# Minibinder mutations against FabG

The target is 3-oxoacyl-[acyl-carrier-protein] reductase FabG.

Target sequence: MQNGSRLTGRTAFVSGSGQNIGRAIALRLADEGCAIVVNGSRDSAAAEQTAAMVRERGAEALVAMGDVSDAQAVQTIAKAALERFGRVDILVNNAAVRPHKPFLETTDEDWSRVIDTALTGAFRLSRAFLPGMVDNGWGRIVNFAGMKAIRGYFEGAPISAAKHGVWGMTKALSEEFAPKGITANVISPGQIRKETETVDDPKRVASIPVGSMGRPEDIAGTVAFLVSDDARFVTGQMIAVNGGEET

Starting binder sequence: GRRNYQALDMDSDELYDYLDNHHGEEPVRELIAVRERNGTPNFSNDELADVLDKYIDEDEFQQMAALYS

Backbone model:
Amino acid sequence: MQNGSRLTGRTAFVSGSGQNIGRAIALRLADEGCAIVVNGSRDSAAAEQTAAMVRERGAEALVAMGDVSDAQAVQTIAKAALERFGRVDILVNNAAVRPHKPFLETTDEDWSRVIDTALTGAFRLSRAFLPGMVDNGWGRIVNFAGMKAIRGYFEGAPISAAKHGVWGMTKALSEEFAPKGITANVISPGQIRKETETVDDPKRVASIPVGSMGRPEDIAGTVAFLVSDDARFVTGQMIAVNGGEET
Amino acid sequence: GRRNYQALDMDSDELYDYLDNHHGEEPVRELIAVRERNGTPNFSNDELADVLDKYIDEDEFQQMAALYS
Repeated sequence: MQNGSRLTGRTAFVSGSGQNIGRAIALRLADEGCAIVVNGSRDSAAAEQTAAMVRERGAEALVAMGDVSDAQAVQTIAKAALERFGRVDILVNNAAVRPHKPFLETTDEDWSRVIDTALTGAFRLSRAFLPGMVDNGWGRIVNFAGMKAIRGYFEGAPISAAKHGVWGMTKALSEEFAPKGITANVISPGQIRKETETVDDPKRVASIPVGSMGRPEDIAGTVAFLVSDDARFVTGQMIAVNGGEET
Repeated sequence: GRRNYQALDMDSDELYDYLDNHHGEEPVRELIAVRERNGTPNFSNDELADVLDKYIDEDEFQQMAALYS
């Protein structure tokens, strides 16, 4: 019989965890013994289903609905998480939006929506939970980029800017908070299938050396490592999880 | 053929936000009711199209497909 789960006693907040990658992360961390704060912006039924799946695995779950692009919503969801669990040890900043639009047609509102969700939201959640991590002398922040966003996403200047900004912020957080027992890293996914897709697109697969599209669980496995004690010397890094599509 | 809303690069949070901003609360309320009746976490394309074709014309759908491809 193996010893207990390696994240027992920890609490994780996973933004945008009602579906796909965010859901897979929430479920994987629950399997590791973690209490989970599930988040979504509009679809409370999707978030509640993730929470039910977490509870089926024997873990505690709280649903904290709020749009991470909204400063007041972040205050409210952070307060709810801390009131319920007393701590948030692990922050996974997964929420983002990625519309395509020709640069010369991109409005200030188009720009702000992407920046506020992906970059500013990650900043606000990090600021909300870092004090508790500092007080505890332990913390894990996992942020998200994207292979195409880092390369330069065609007709996606706002998301490429946001994800490079997330990369810059992650390095700064790592430098400042590593002395306090806190790591901060970025995962950069490649081509990941939606949880509802049952067949890979052959044209997409042709460029992926491992021979298939990734699954949300492939990302969740890397998150589980990065938030474990085994990853205490991994900080300030971008970790590509892309089946070898870019090296 | 039938418009393929399911292929859009949007999760349900993003879709609800889009609809509320462009068409008001009614299409979102209809989708919530569909999910409550069917009890599943995901919409089929038929479910999406049955609701959304009442609010979204072909020009708007093509713009959505370009934005979220």

Every structure and every effect on binding described here comes from computation, not from laboratory measurement.

## Y16E

The starting binder is the first baseline. Its Y16, in helix 1, lies against target R42 and D43, and this design substitutes glutamate. The mutation is predicted to weaken binding greatly. No reliable bound arrangement emerges, so there are no new contacts to read, but losing the ring and placing an acid near target D43 are both plausible costs.

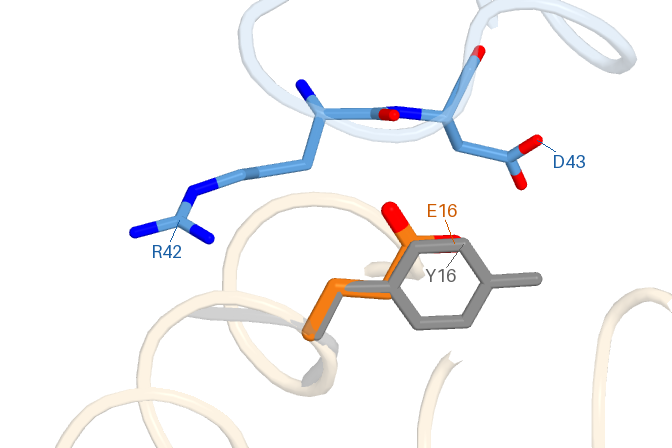
Y16E is overlaid on the baseline pose beside target R42 and D43, with the old side chain gray, the new one orange and target residues blue. Here and below, any dashes link polar atoms that lie close in one sampled model; the description keeps to bonds found in a majority of the models.

## Y68W

Binder Y68, in the C-terminal loop, rests on target P99. Enlarging it to tryptophan is predicted to be neutral, so tyrosine stays. The new ring meets the same proline, suggesting that either aromatic side chain can cover it.

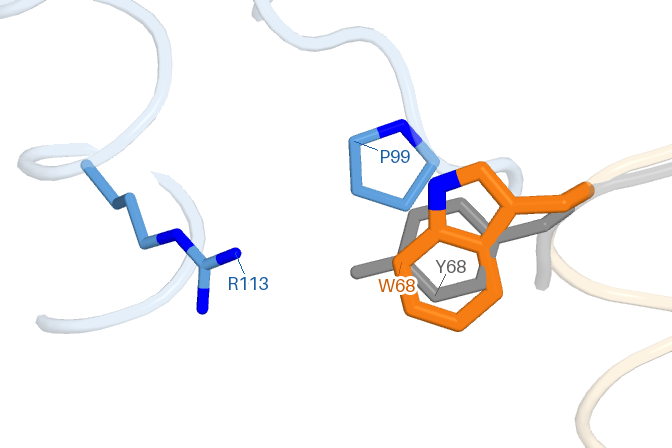
Y68W is shown with target P99 and R113.

## L67M

In helix 4, binder L67 touches target K101 and shares a backbone-to-backbone hydrogen bond with target H100. With methionine here, the design ranks higher and becomes the baseline. The hydrogen bond persists while the K101 contact disappears, so the contacts do not explain the gain.

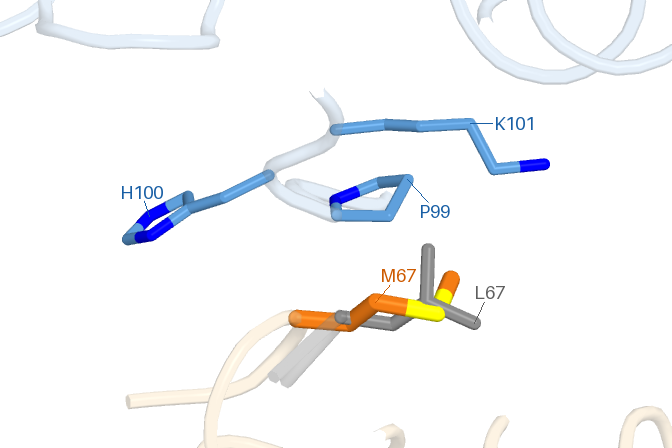
L67M appears beside target P99, H100 and K101.

## D20N

Binder D20, in helix 1, lies against target R42 and forms a salt bridge with it. Changing it to asparagine leaves the ranking about the same, and the mutation is not kept. N20 only grazes the arginine, which suggests that this salt bridge adds little.

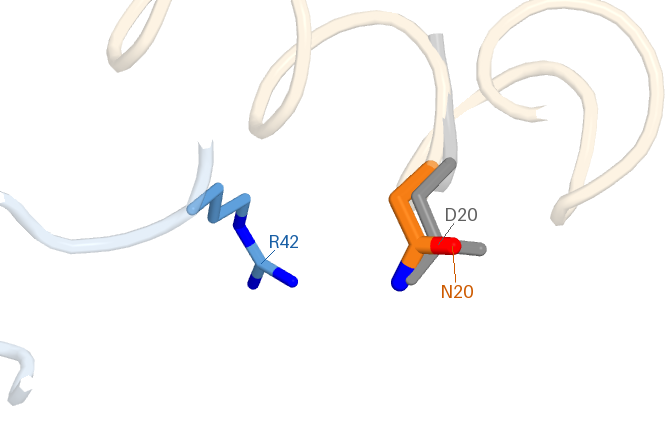
D20N is shown with target R42.

## D13M

Binder D13, in helix 1, nestles against target G40 and S41 and hydrogen-bonds to the backbone of S41, R42 and D43. When methionine replaces it, the modelled interface deteriorates sharply. The binder adopts a different pose, with M13 against target P99, D110 and R113. A carboxylate can accept hydrogen bonds from several backbone amides at once, so the aspartate probably anchors the helix in a way methionine cannot.

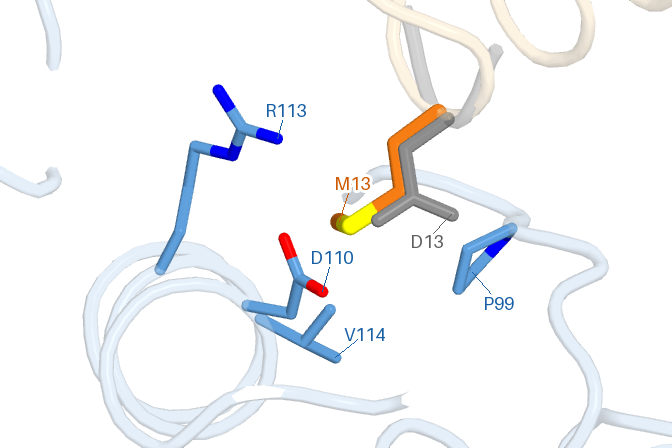
D13M is shown with target P99, D110, R113 and V114, with the baseline binder overlaid on the new pose.

## L8V

Binder L8, in the N-terminal loop, hydrogen-bonds through its backbone to target K194. The valine design underperforms in silico. V8 hardly reaches the lysine, perhaps because a shorter side chain, branched close to the main chain, changes how the loop sits.

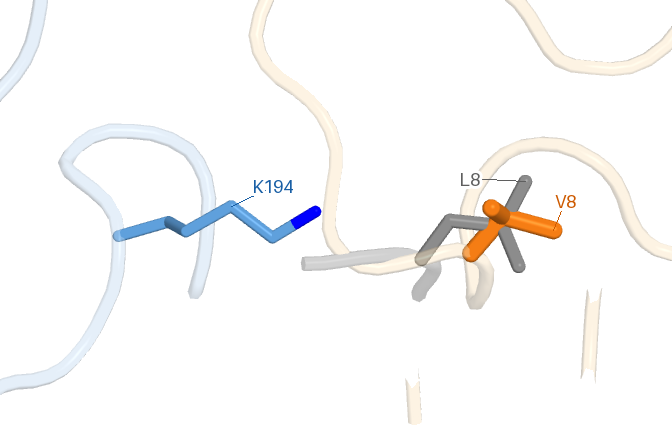
L8V appears beside target K194.

## L8W

The same leucine, with its backbone bond to target K194, now becomes tryptophan. This design ranks lower than the baseline. The bond survives and binder M67 gains contact with target H100, so the contacts offer no clear cause. Leucine may simply fit the loop better than a smaller or bulkier residue.

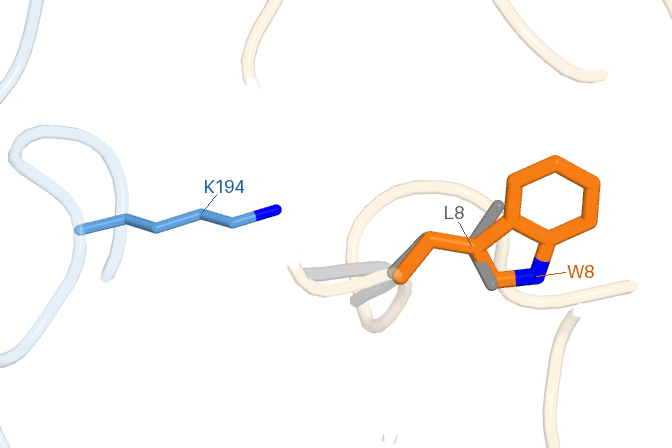
L8W is shown with target K194.

## E14L

Binder E14, in helix 1, sits against target V97. Leucine here is predicted to strengthen binding, and it joins L67M in the baseline. L14 meets the same valine, and the likely advantage is that a nonpolar side chain covers it without the cost of drawing a charge out of water.

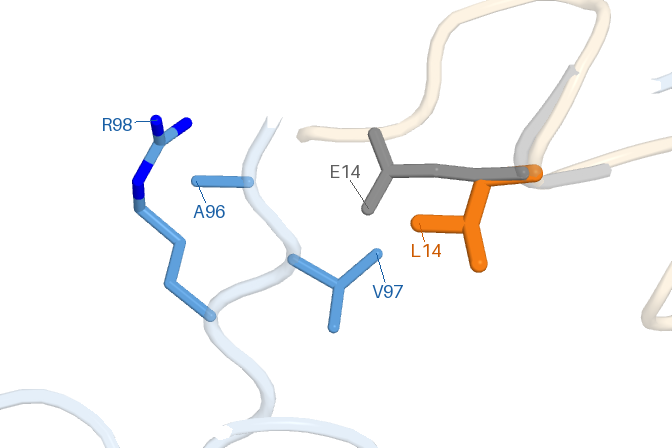
E14L appears with target A96, V97 and R98.

## Y68I

Isoleucine replaces binder Y68, the ring that rests on target P99. The mutation is predicted to be strongly deleterious. I68 finds no lasting partner, and two hydrogen bonds vanish: binder M67 to target H100, and binder N42 to target E195. Since tryptophan is tolerated, an aromatic face against the proline seems to hold this end of the binder in place.

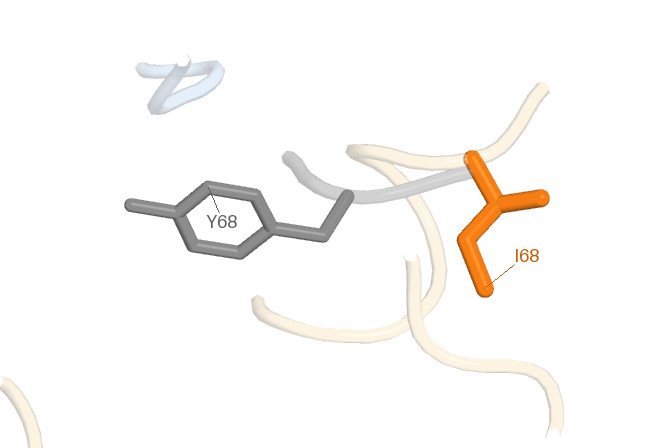
Y68I is shown with the baseline binder overlaid on the new pose.

## Y16K

Binder Y16, lying against target R42 and D43, becomes lysine. The design ranks far lower. Yet K16 touches both residues and adds a salt bridge to D43, while binder D17 gains packing against target R42. An added charge pair apparently cannot make up for the ring.

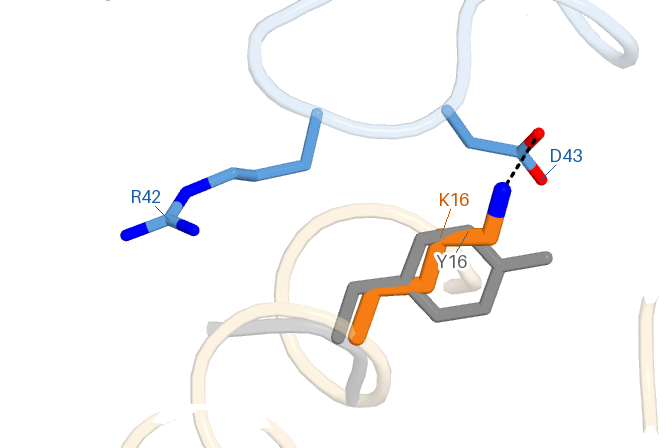
Y16K appears beside target R42 and D43.

## Y16F

Phenylalanine removes only the hydroxyl from binder Y16, beside target R42 and D43. Predicted binding is essentially unchanged, and the baseline keeps tyrosine. F16 retains both contacts, although binder D17 loses its salt bridge to target R42 and binder N42 its hydrogen bond to target E195. Taken with glutamate and lysine, this points to the ring as the important feature.

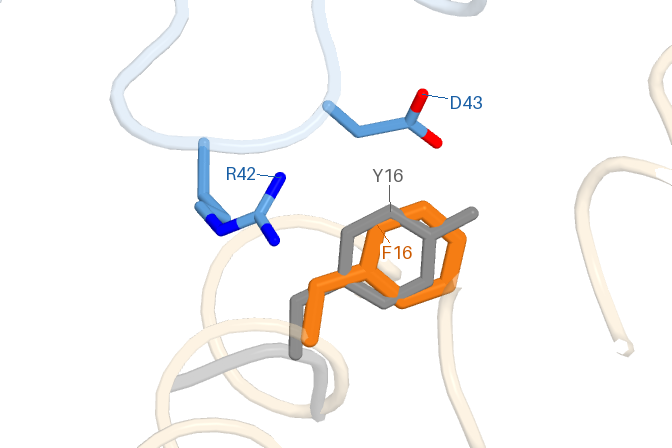
Y16F is shown with target R42 and D43.

## L8E

Glutamate takes the place of binder L8, whose backbone bonds to target K194. The modelled interface deteriorates greatly. E8 keeps that bond but forms no salt bridge with the lysine. Binder S69 gains a backbone hydrogen bond to target H100, and binder N42 loses its bond to target E195. These changes do not readily explain so large a drop, but the loop may need leucine's nonpolar character as well as its shape.

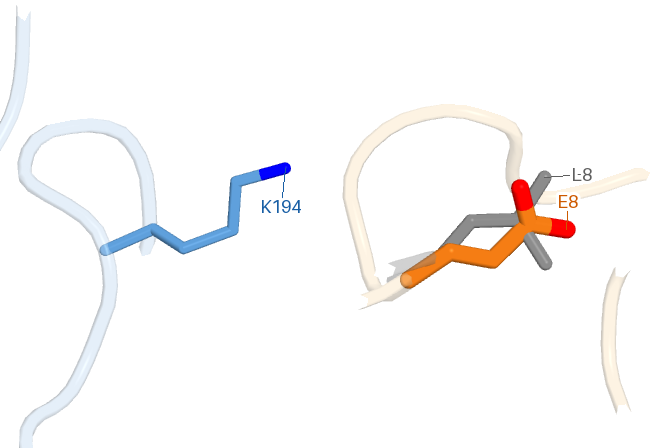
L8E appears beside target K194.

## D17Y

Binder D17, in helix 1, forms salt bridges with target R42 and R113. With tyrosine here, the design underperforms in silico by a wide margin. The pose shifts, and Y17 lies against target V97, P99 and R113 and hydrogen-bonds to D110. Binder D9, M10 and L14 gain contacts with target R204, K194 and P99, respectively. However, binder S12 lets go of target D43, and binder D13 of target G40. The new contacts probably cannot repay the lost salt bridges and loosened anchor.

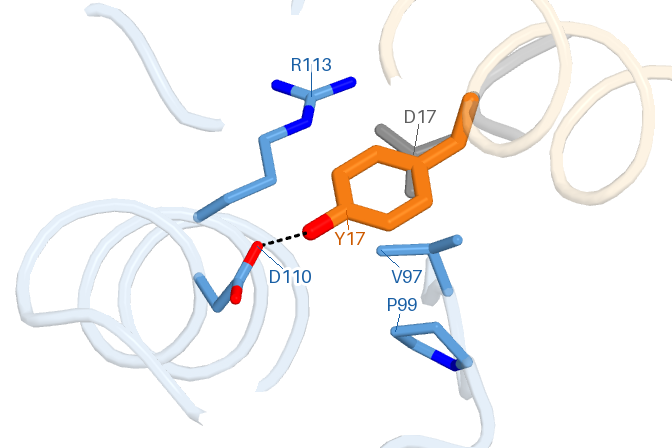
D17Y is shown with target V97, P99, D110 and R113, with the baseline binder overlaid on the new pose.

## D11N

Binder D11, in the loop just before helix 1, touches target Q19. Asparagine is predicted to be neutral and is not carried forward. N11 makes the same contact, which suggests that the charge matters little here.

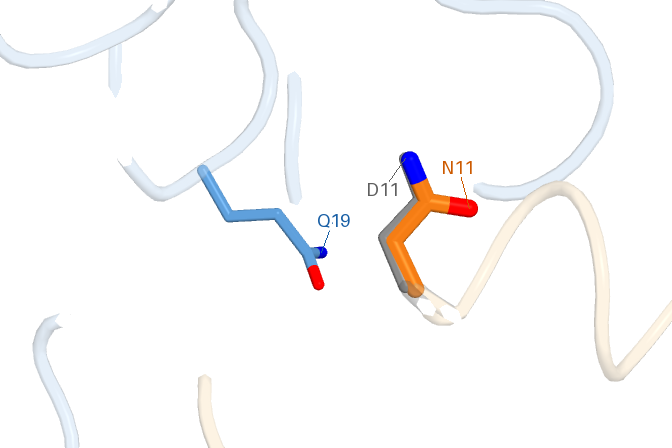
D11N appears beside target Q19.

## R35E

Binder R35, in helix 2, forms a salt bridge with target D43. Reversing its charge with glutamate is predicted to weaken binding. E35 touches target A45 and hydrogen-bonds to the backbone of A46. Binder G39 also gains a backbone bond to target Q49, and binder P41 meets target Q19 and A46. But E35 sits close to the negative D43, and repulsion likely outweighs these additions.

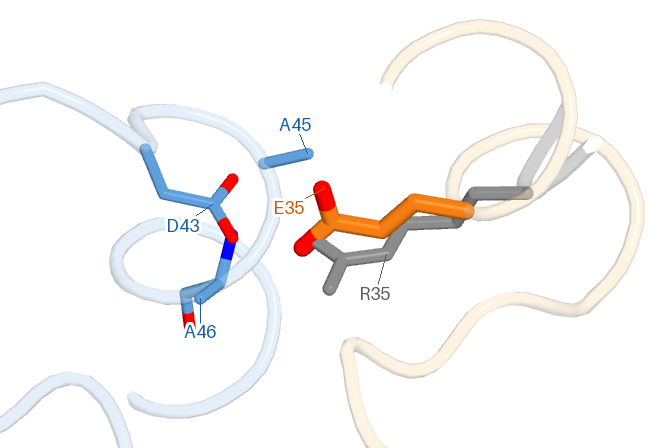
R35E is shown with target D43, A45 and A46.

## L14Y

Binder L14, which covers target V97, becomes tyrosine. The design ranks lower, so leucine stays. Y14 touches target A96 and V97 and hydrogen-bonds to the A96 backbone, while binder D11 gains a hydrogen bond to target N20. Despite these extra contacts, the site seems to prefer a compact nonpolar side chain to a charged or larger, partly polar one.

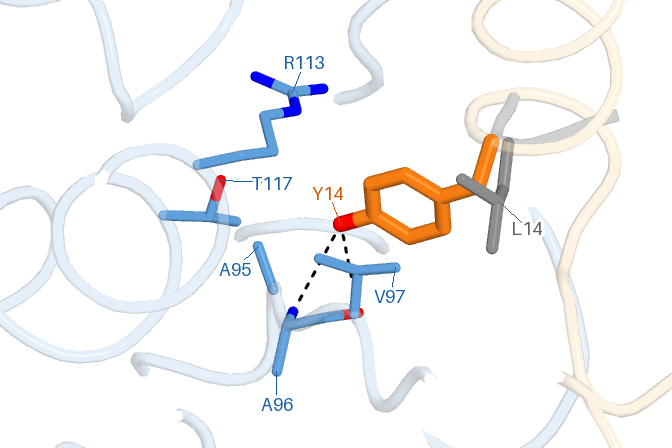
L14Y appears with target A95, A96, V97, R113 and T117.

## R35Q

Glutamine replaces binder R35, the salt-bridge partner of target D43. The mutation is predicted to be beneficial and enters the baseline. Q35 hydrogen-bonds to D43, and binder P41 settles against target A45 and A46. Meanwhile, binder N42 loses its contacts with target E195 and T196, and binder D17 comes near the like-charged target D67. A shorter, neutral side chain may allow closer packing than arginine without the repulsion that glutamate brings.

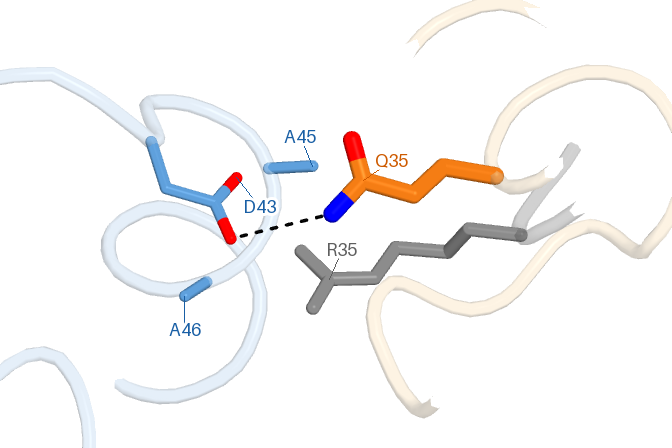
R35Q is shown with target D43, A45 and A46.

## E14L+R35Q+L67M

The best design of the series carries E14L+R35Q+L67M. It ranks far higher than the start, and its interface is predicted with confidence.

Its sequence is: GRRNYQALDMDSDLLYDYLDNHHGEEPVRELIAVQERNGTPNFSNDELADVLDKYIDEDEFQQMAAMYS

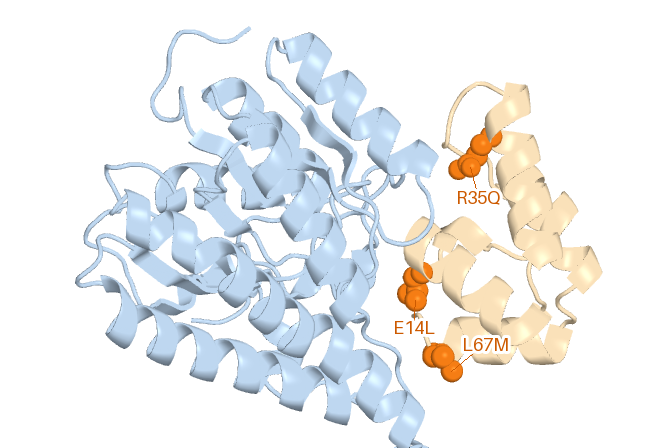
The whole complex is shown with the target pale blue, the binder pale orange and the side chains of E14L+R35Q+L67M as orange spheres.

## What FabG wants from a binder

The predictions favor an interface built on binder helix 1, set against the target loop from G40 to D43. They favor aspartate at binder position 13 to hydrogen-bond to that loop's backbone, an aromatic ring at 16 against target R42 and D43, and aspartate at 17 to pair with target R42 and R113. At binder position 14, leucine is the best of the residues tried against target V97.

Around this core, the predictions favor leucine at binder position 8, neutral glutamine at 35 beside target D43, methionine at 67, and an aromatic ring at 68. In the best design, both M67 and Y68 rest on target P99. The charges at binder positions 11 and 20 each appear dispensable.

The predictions disfavor charged residues at binder position 16, glutamate at 8 or 35, a smaller or bulkier side chain at 8, and tyrosine in place of leucine at 14. They also strongly disfavor trading the acids at 13 and 17 for large uncharged residues, or giving up the rings at 16 and 68, even where the replacement makes new contacts of its own.